# Fitting a nanobody to a DUF3805 protein

The surface this nanobody covers is made of a helix near the target's C-terminus, the strands and loops beside it, and the tip of the N-terminus. The target is a DUF3805 domain-containing protein from a Planctomycetaceae bacterium. All structures and outcomes here are computed, so they are plausible but untested by experiment.

Target sequence: MPQTFEHAELKFLYPENWKIIEQQNDSAICQSVTLQNEGTILWSVYRYDGQMDTEELIGQAVRAIHTEYEDHEETANYQINVGDEELVGIRMFFNYLDFILCMTAVTIFKNDATYMFVIQAESREYDENEIIFQALATSLLNNA

Starting nanobody: EVQLVESGGGLVQAGGSLRLSCVASGIDTSLLFMAWYRQPPGNERDWVATIGEGFTKYADSVKGRFTVSRDNAKNTLYLQMNSLEPEDTATYYCWDVFYQIWGQGTLVTVSS

Backbone model:
């Protein structure tokens, strides 16, 4: 059975075998939740009231990676489609031990709120699970 | 009870075509995100194609030959397979993203 996250302004379906590992519901300016699968995926969504500077938000995600990991290999523009809407941001590859990790950060403005999705996983696992990332975003944005 | 049931498999000669169906019951079709996988005899299950809201994606080995589609009114996912090759011989399964469930599979055999 799929699970439902519903708190304040965020509502979405997620897979049965994924778990909530972190959430912030008490911030005046940002609500967030992070999910983890049984592998290497960390899937996060951040919701901000109103229209935010999306380049600054994506920059914060990039700086967090730079702070946490010393070796950064490449960054590229990235986009995904959810229905008729396009979410735009960046994709970043970096090394950790013997693994190549992939991080993406994309944003959209909808219904007076700014959403940022940040996804991190081992690169092959990332590619294998892209449809799940789109399904989660679709479920969330359909409820926005 | 949520179920996925594949059908349409069979024996076909190389170069031929088949259309597979996956009928979903007990699932809300408005958010249908599904995939086709296949398991060749004696091998692991390999990803074939994915369909979601506004996109489709295919494994390189089937691009241009296979087409995934859906009919939401019938709660059914399709896989149109053209220009079949013996290497396409496998049991084909459908899979649902949110329910994390598999169908029972339908066998496709492509003879040379």
């Amino acid at each position: 059975m799929p699970q439902t996250f519903e708190h304040a302004e965020l509502k979405f379906l997620y897979p049965e075998n994924w778990k909530i590992i972190e959430q912030q519901n008490d911030s005046a300016i940002c609500q967030s939740v992070t999910l983890q699968n049984e592998g290497t995926i960390l899937w996060s969504v951040y919701r901000y009231d109103g229209q935010m500077d999306t380049e600054e938000l994506i920059g914060q995600a990039v700086r967090a990676i730079h702070t946490e990991y010393e070796d950064h290999e490449e960054t590229a523009n990235y986009q995904i489609n959810v229905g008729d809407e396009e979410l735009v941001g960046i994709r970043m590859f970096f090394n950790y031990l013997d693994f190549i990790l992939c991080m993406t950060a994309v944003t959209i403005f909808k219904n007076d709120a700014t959403y940022m999705f940040v996804i991190q996983a081992e690169s092959r696992e990332y590619d294998e699970n892209e449809i799940i990332f789109q399904a989660l975003a679709t479920s969330l944005l359909n409820n926005a | 009870e949520v179920q996925l049931v594949e059908s349409g498999g069979g024996l076909v000669q190389a170069g031929g075509s088949l259309r597979l169906s996956c009928v979903a019951s007990g699932i809300d079709t408005s958010l249908l995100f599904m995939a086709w996988y296949r398991q060749p005899p004696g091998n692991e299950r390999d990803w074939v194609a994915t369909i979601g809201e506004g996109f489709t994606k295919y494994a390189d080995s089937v691009k241009g030959r296979f087409t995934v589609s859906r009919d939401n009114a019938k709660n059914t996912l399709y896989l149109q397979m053209n220009s079949l090759e013996p290497e396409d011989t496998a049991t084909y399964y459908c899979w649902d993203v949110f329910y994390q469930i598999w169908g029972q599979g339908t066998l496709v055999t492509v003879s040379s």

Each variant is made from the running best and compared with it. Edited residues always belong to the binder.

## G52I

Q: G52, in the binding loop CDR2, makes no lasting contact with the target. What happens with isoleucine there?

A: Predicted affinity is much higher, and this variant becomes the running best. I52 lies against Q134, A135 and T138 of the target helix, probably filling space that glycine leaves empty.

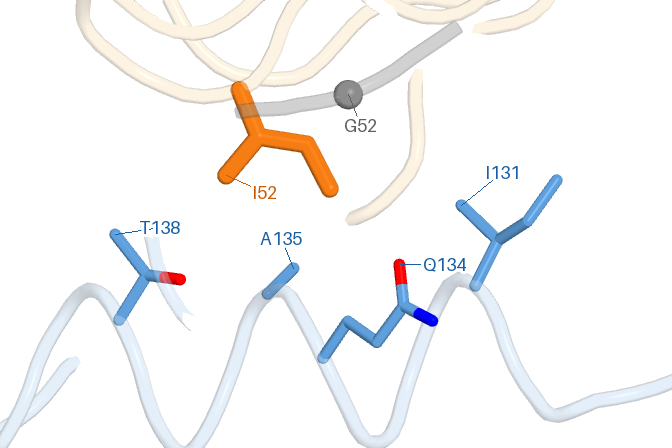
G52I, with the old residue in gray, the new in orange, and target I131, Q134, A135 and T138 in blue. The close-ups each come from a single predicted structure, whose polar contacts are dashed; the description keeps to bonds found in a majority of the models.

## Y99F

Q: Y99, in CDR3, rests on target M1 and P2. Does its hydroxyl matter?

A: Removing it is predicted to be harmful, so tyrosine stays. F99 keeps both contacts, and binder F98 gains a backbone hydrogen bond to target E16, so the contacts do not explain the loss.

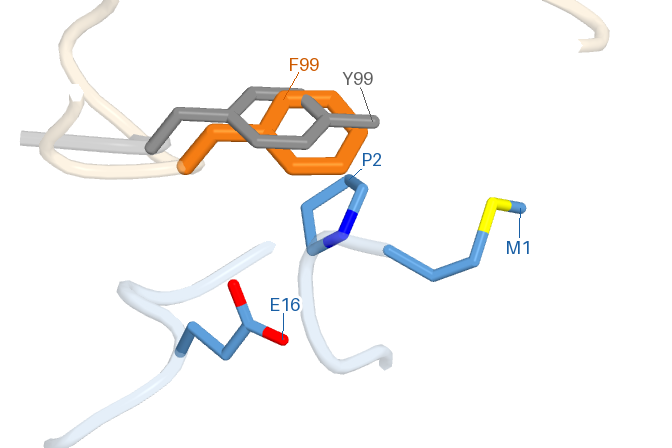
Y99F beside target M1, P2 and E16.

## F33W and E53S

Q: F33 in CDR1 touches target A135, and E53 in CDR2 touches target T138. What if the first grows to tryptophan and the second shrinks to serine?

A: The variant is a much poorer predicted binder and is dropped. It cannot be placed reliably on the target. Tryptophan may crowd the helix, but either edit could be responsible.

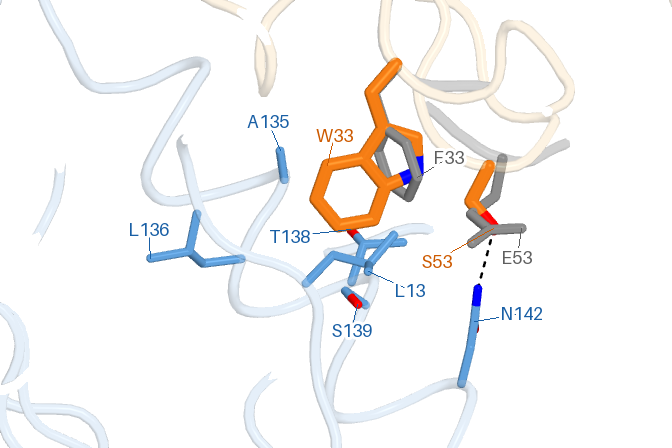
F33W and E53S with target residues including A135, T138 and N142.

## D28Y and F98R

Q: D28 in CDR1 grazes target M1, while F98 in CDR3 nestles among target P2, L13, Y14, P15, A135 and L136. How do tyrosine and arginine fare in their places?

A: Predicted affinity is far lower, and neither edit is kept. No dependable binding arrangement emerges. Putting arginine's charge in a largely nonpolar pocket is the likelier cause, though it is not tested alone.

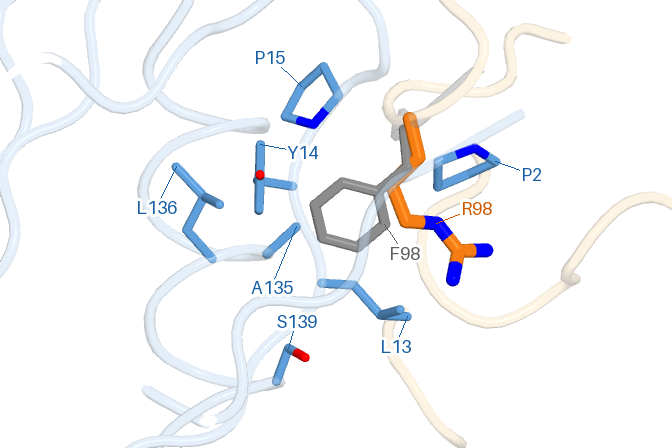
F98R laid onto the earlier design's pose, among target residues including L13, Y14, P15 and L136.

## F33Y

Q: F33 leans on target A135. What does adding a hydroxyl do?

A: The edit is predicted to be helpful and joins G52I in the running best. Y33 still contacts target A135, so the contacts offer no clear reason. Its hydroxyl may suit a partly polar environment.

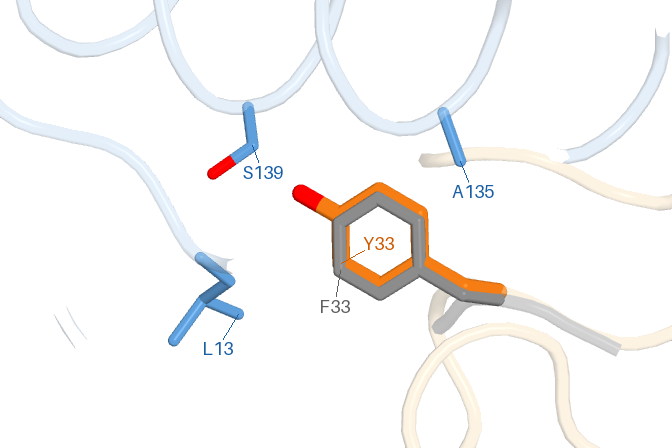
F33Y near target L13, A135 and S139.

## T50F and K57Q

Q: In CDR2, T50 just reaches target I131, and K57 brushes target Q134. What follows from phenylalanine at 50 and glutamine at 57?

A: This is a poorer predicted binder, and the running best stands. F50 presses on target I131 and Q134, and Q57 hydrogen-bonds to that same glutamine. The added contacts leave the decline unexplained.

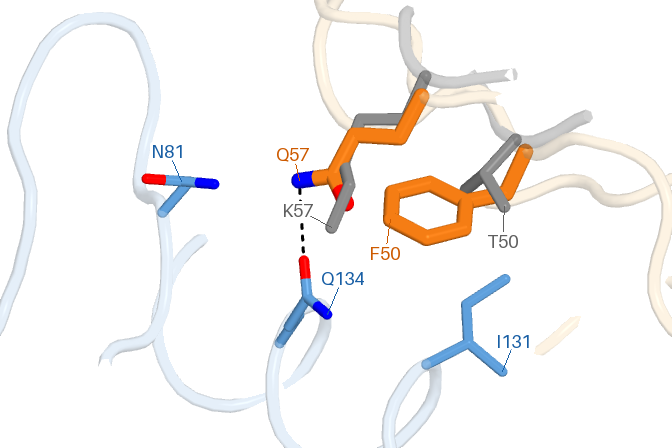
T50F and K57Q with target N81, I131 and Q134.

## F98Y and Y99D

Q: F98 occupies its nonpolar pocket, and Y99 covers target M1 and P2. Suppose they become tyrosine and aspartate?

A: Predicted affinity is lower, so both are set aside. Y98 hydrogen-bonds to the backbone of target L13 and A135 but loses target L136. D99 trades its packing for a hydrogen bond to the backbone of target M1. The new bonds may not repay the lost packing, although neither edit can be singled out.

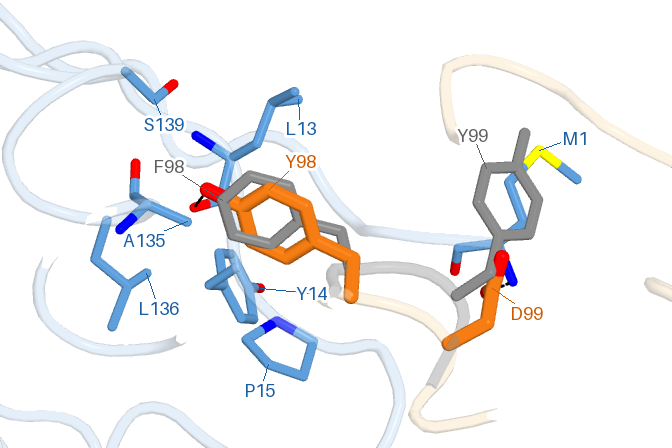
F98Y and Y99D with target residues including M1, L13, A135 and L136.

## I52Y and F55H

Q: I52 sits on target Q134, A135 and T138, and its CDR2 neighbor F55 on target loop residues G83 and D84. What do tyrosine and histidine bring?

A: The pair is predicted to be very harmful and is discarded. The binder's placement becomes uncertain. Tyrosine may be too bulky against the helix, or histidine too polar to replace phenylalanine.

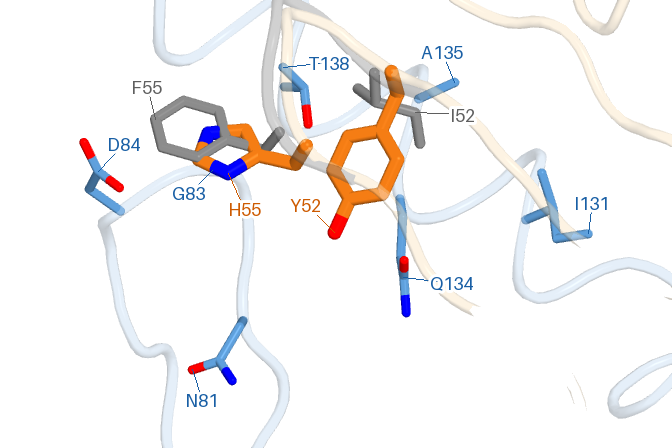
I52Y and F55H with target residues including G83, D84, Q134 and T138.

## V97P

Q: V97, in CDR3, contacts target I132 and A135. How does proline, of similar size, compare?

A: It gives a much poorer predicted binder, so valine remains. P97 keeps only target I132, and binder F98 loses target P15, although binder Q100 gains a hydrogen bond to target N17. Proline's constrained backbone plausibly distorts the loop.

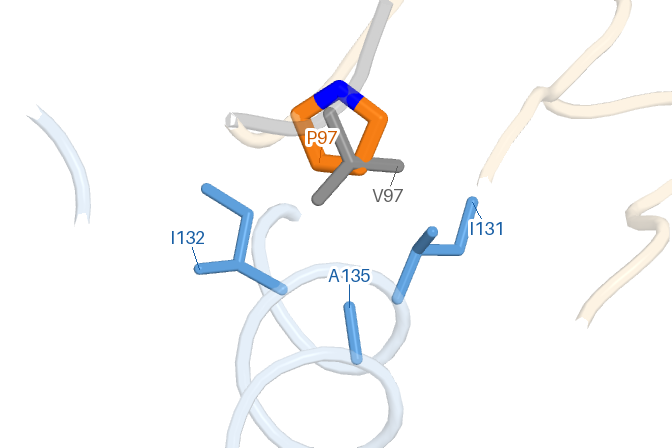
V97P beside target I131, I132 and A135.

## F55Y and F98Y

Q: F55 lies on target G83 and D84, and F98 reaches target L136 in its pocket. What if each gains a hydroxyl?

A: Predicted affinity is much lower, and both phenylalanines stay. Y55 keeps the loop contacts, while Y98 again bonds to the backbone of target L13 and A135 and loses target L136. The repetition suggests that the pocket prefers a plain ring, but F98Y is never tested alone.

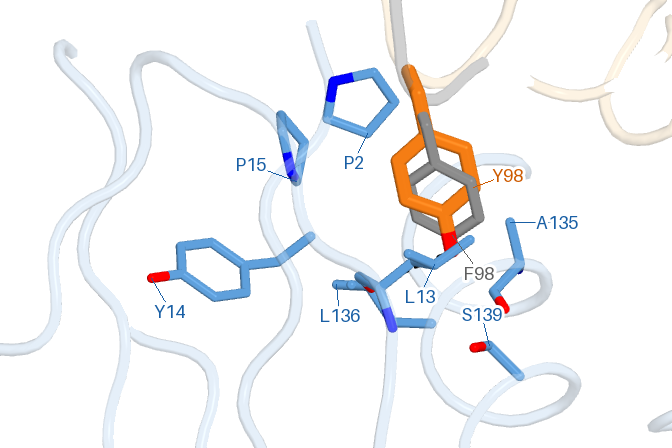
F98Y among target residues including L13, A135 and L136.

## Y99E

Q: Y99 packs against target M1 and P2. What does a negatively charged glutamate do here?

A: The edit is predicted to be harmless, but offers no clear gain and is not kept. E99 retains both contacts and hydrogen-bonds to the backbone of target M1, though it approaches the like charge of target E16. These effects may cancel.

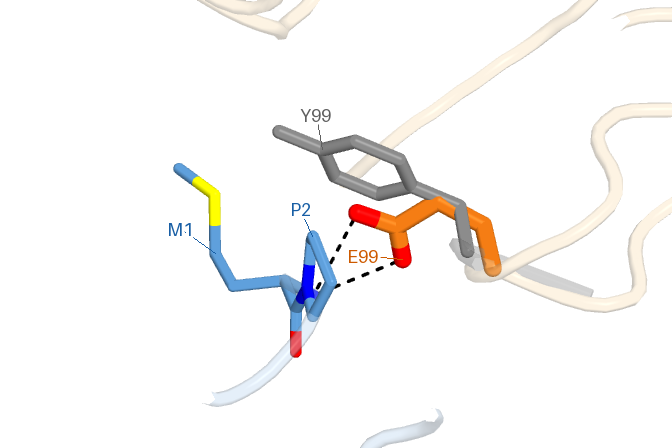
Y99E against target M1 and P2.

## L32D and K57Q

Q: L32 in CDR1 has no persistent target contact, and K57 only skims target Q134. What comes of aspartate and glutamine, respectively?

A: The variant is a better predicted binder, and both edits enter the running best. D32 makes no steady contact either, and Q57 lightly touches target N81 and Q134, which explains little. A more negative binder is not an obvious match for this acidic target, and neither edit can claim the credit alone.

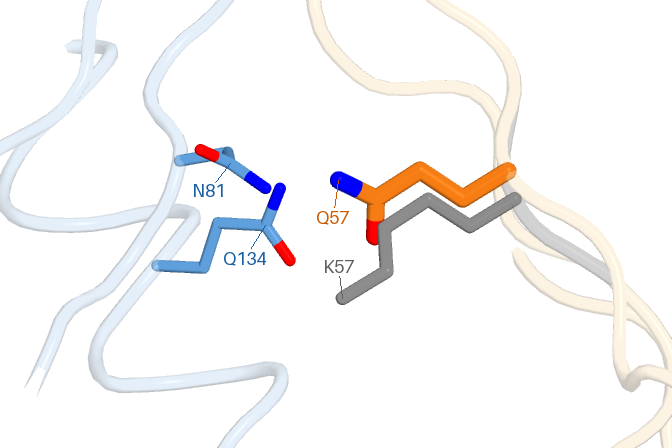
K57Q near target N81 and Q134.

## T50F

Q: T50 still only grazes target I131. What does phenylalanine do as a single edit?

A: Predicted affinity is lower, so threonine is retained. F50 again meets target I131 and Q134. Fitting the large ring here may cost more than those contacts return.

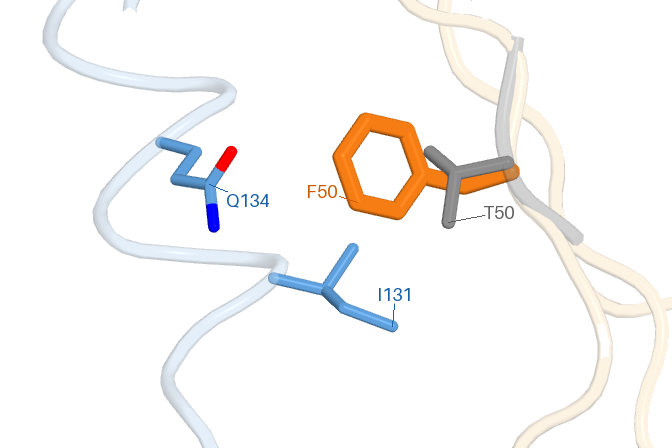
T50F beside target I131 and Q134.

## T50F and F55N

Q: T50 brushes target I131, and F55 now rests on target G83. What if position 50 gains a ring while 55 gives its ring up for asparagine?

A: The combination is predicted to be harmful and is not adopted. F50 contacts target I131 and Q134, while N55 scarcely reaches target G83. Since T50F is unfavorable alone, asparagine's share is unclear.

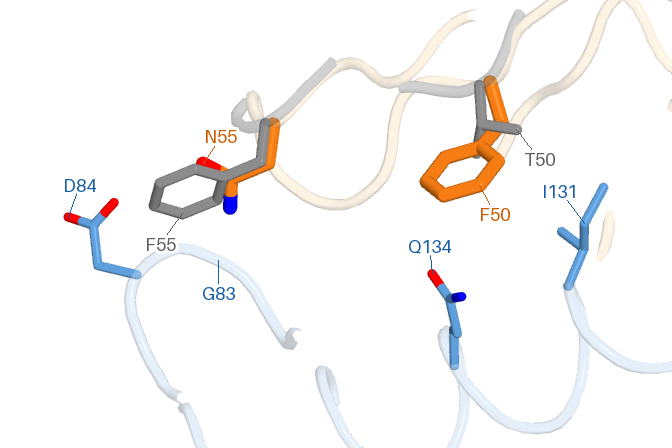
T50F and F55N with target G83, D84, I131 and Q134.

## I52A

Q: I52 spans target Q134, A135 and T138. What happens when it is trimmed to alanine?

A: Predicted affinity is far lower, and isoleucine stays. A52 has no stable hold on the target. Binder Y33 and F55 pick up target T138 as binder E53 loses it. Like glycine, alanine seems too short to reach the helix.

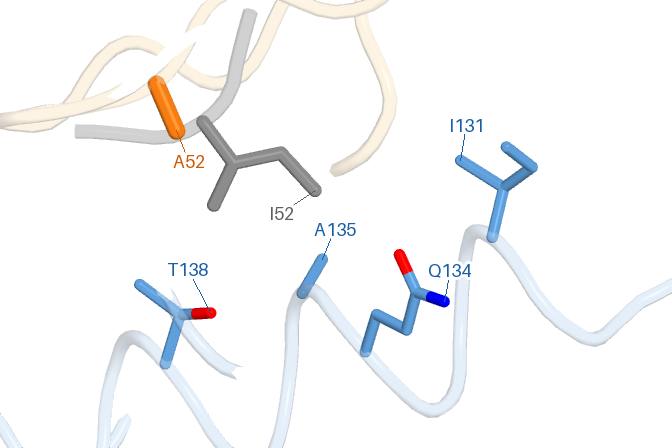
I52A facing target I131, Q134, A135 and T138.

## F55L

Q: F55 covers target G83. How does leucine, nonpolar but ringless, compare?

A: Leucine makes a poorer predicted binder and is not carried forward. L55 still touches target G83, but a flat ring may lie more snugly on glycine's exposed backbone.

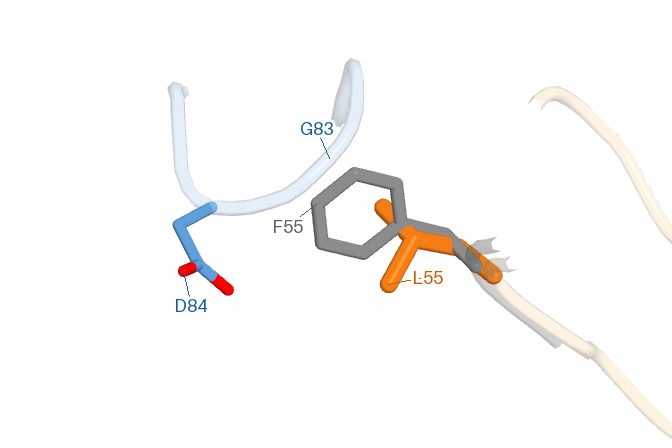
F55L beside target G83 and D84.

## Y33Q

Q: Y33 now contacts target A135 and S139. What about glutamine, which also has a polar tip?

A: The edit is predicted to be very harmful, so tyrosine remains. Q33 keeps target A135 but loses target S139, and binder V97 shifts from target A135 to I131. A flexible side chain probably cannot supply the ring's broad packing surface.

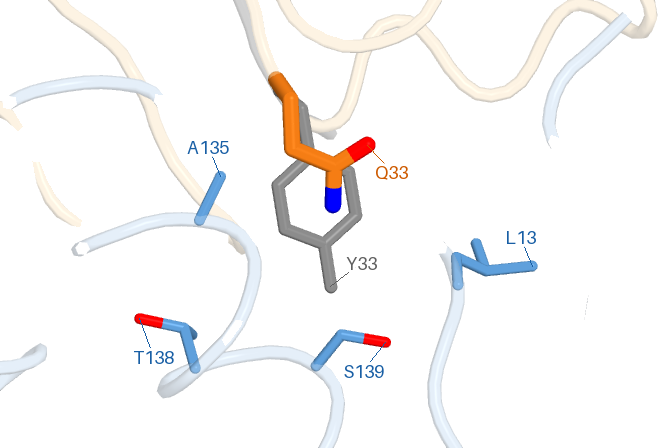
Y33Q with target L13, A135, T138 and S139.

## G52I, F33Y, L32D and K57Q together

The overall best design carries these four edits. Its predicted affinity is much higher than the starting nanobody's, and its interface is modelled with confidence.

Final sequence: EVQLVESGGGLVQAGGSLRLSCVASGIDTSLDYMAWYRQPPGNERDWVATIIEGFTQYADSVKGRFTVSRDNAKNTLYLQMNSLEPEDTATYYCWDVFYQIWGQGTLVTVSS

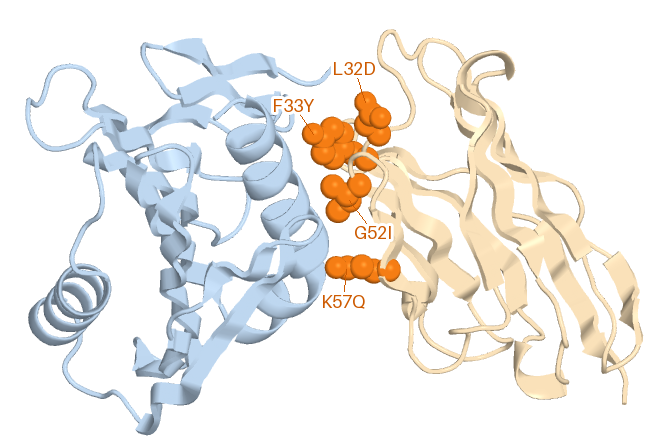
The final complex, with the target in pale blue, the binder in pale orange, and side chains that differ from the start as orange spheres.

## What does this target want from a binder?

The predictions favor closely fitted, mostly nonpolar side chains along the target helix and in the pocket beside it. In the binder, that means phenylalanine at 98 for the pocket, isoleucine at 52 to reach the helix, tyrosine at 33 over target A135 and S139, and valine at 97 against target I132 and A135. Phenylalanine at binder position 55 suits target G83, while position 99 accepts polar-tipped tyrosine or glutamate better than phenylalanine. Binder D32 and Q57 are favored as a pair, for unclear reasons.

The predictions argue against a tiny residue at binder position 52, proline at 97, phenylalanine at 50, and losing the ring at 33 or 55. Less certainly, because the evidence comes from paired edits, they also disfavor a charge or hydroxyl at 98 and greater bulk than tyrosine at 33 or isoleucine at 52.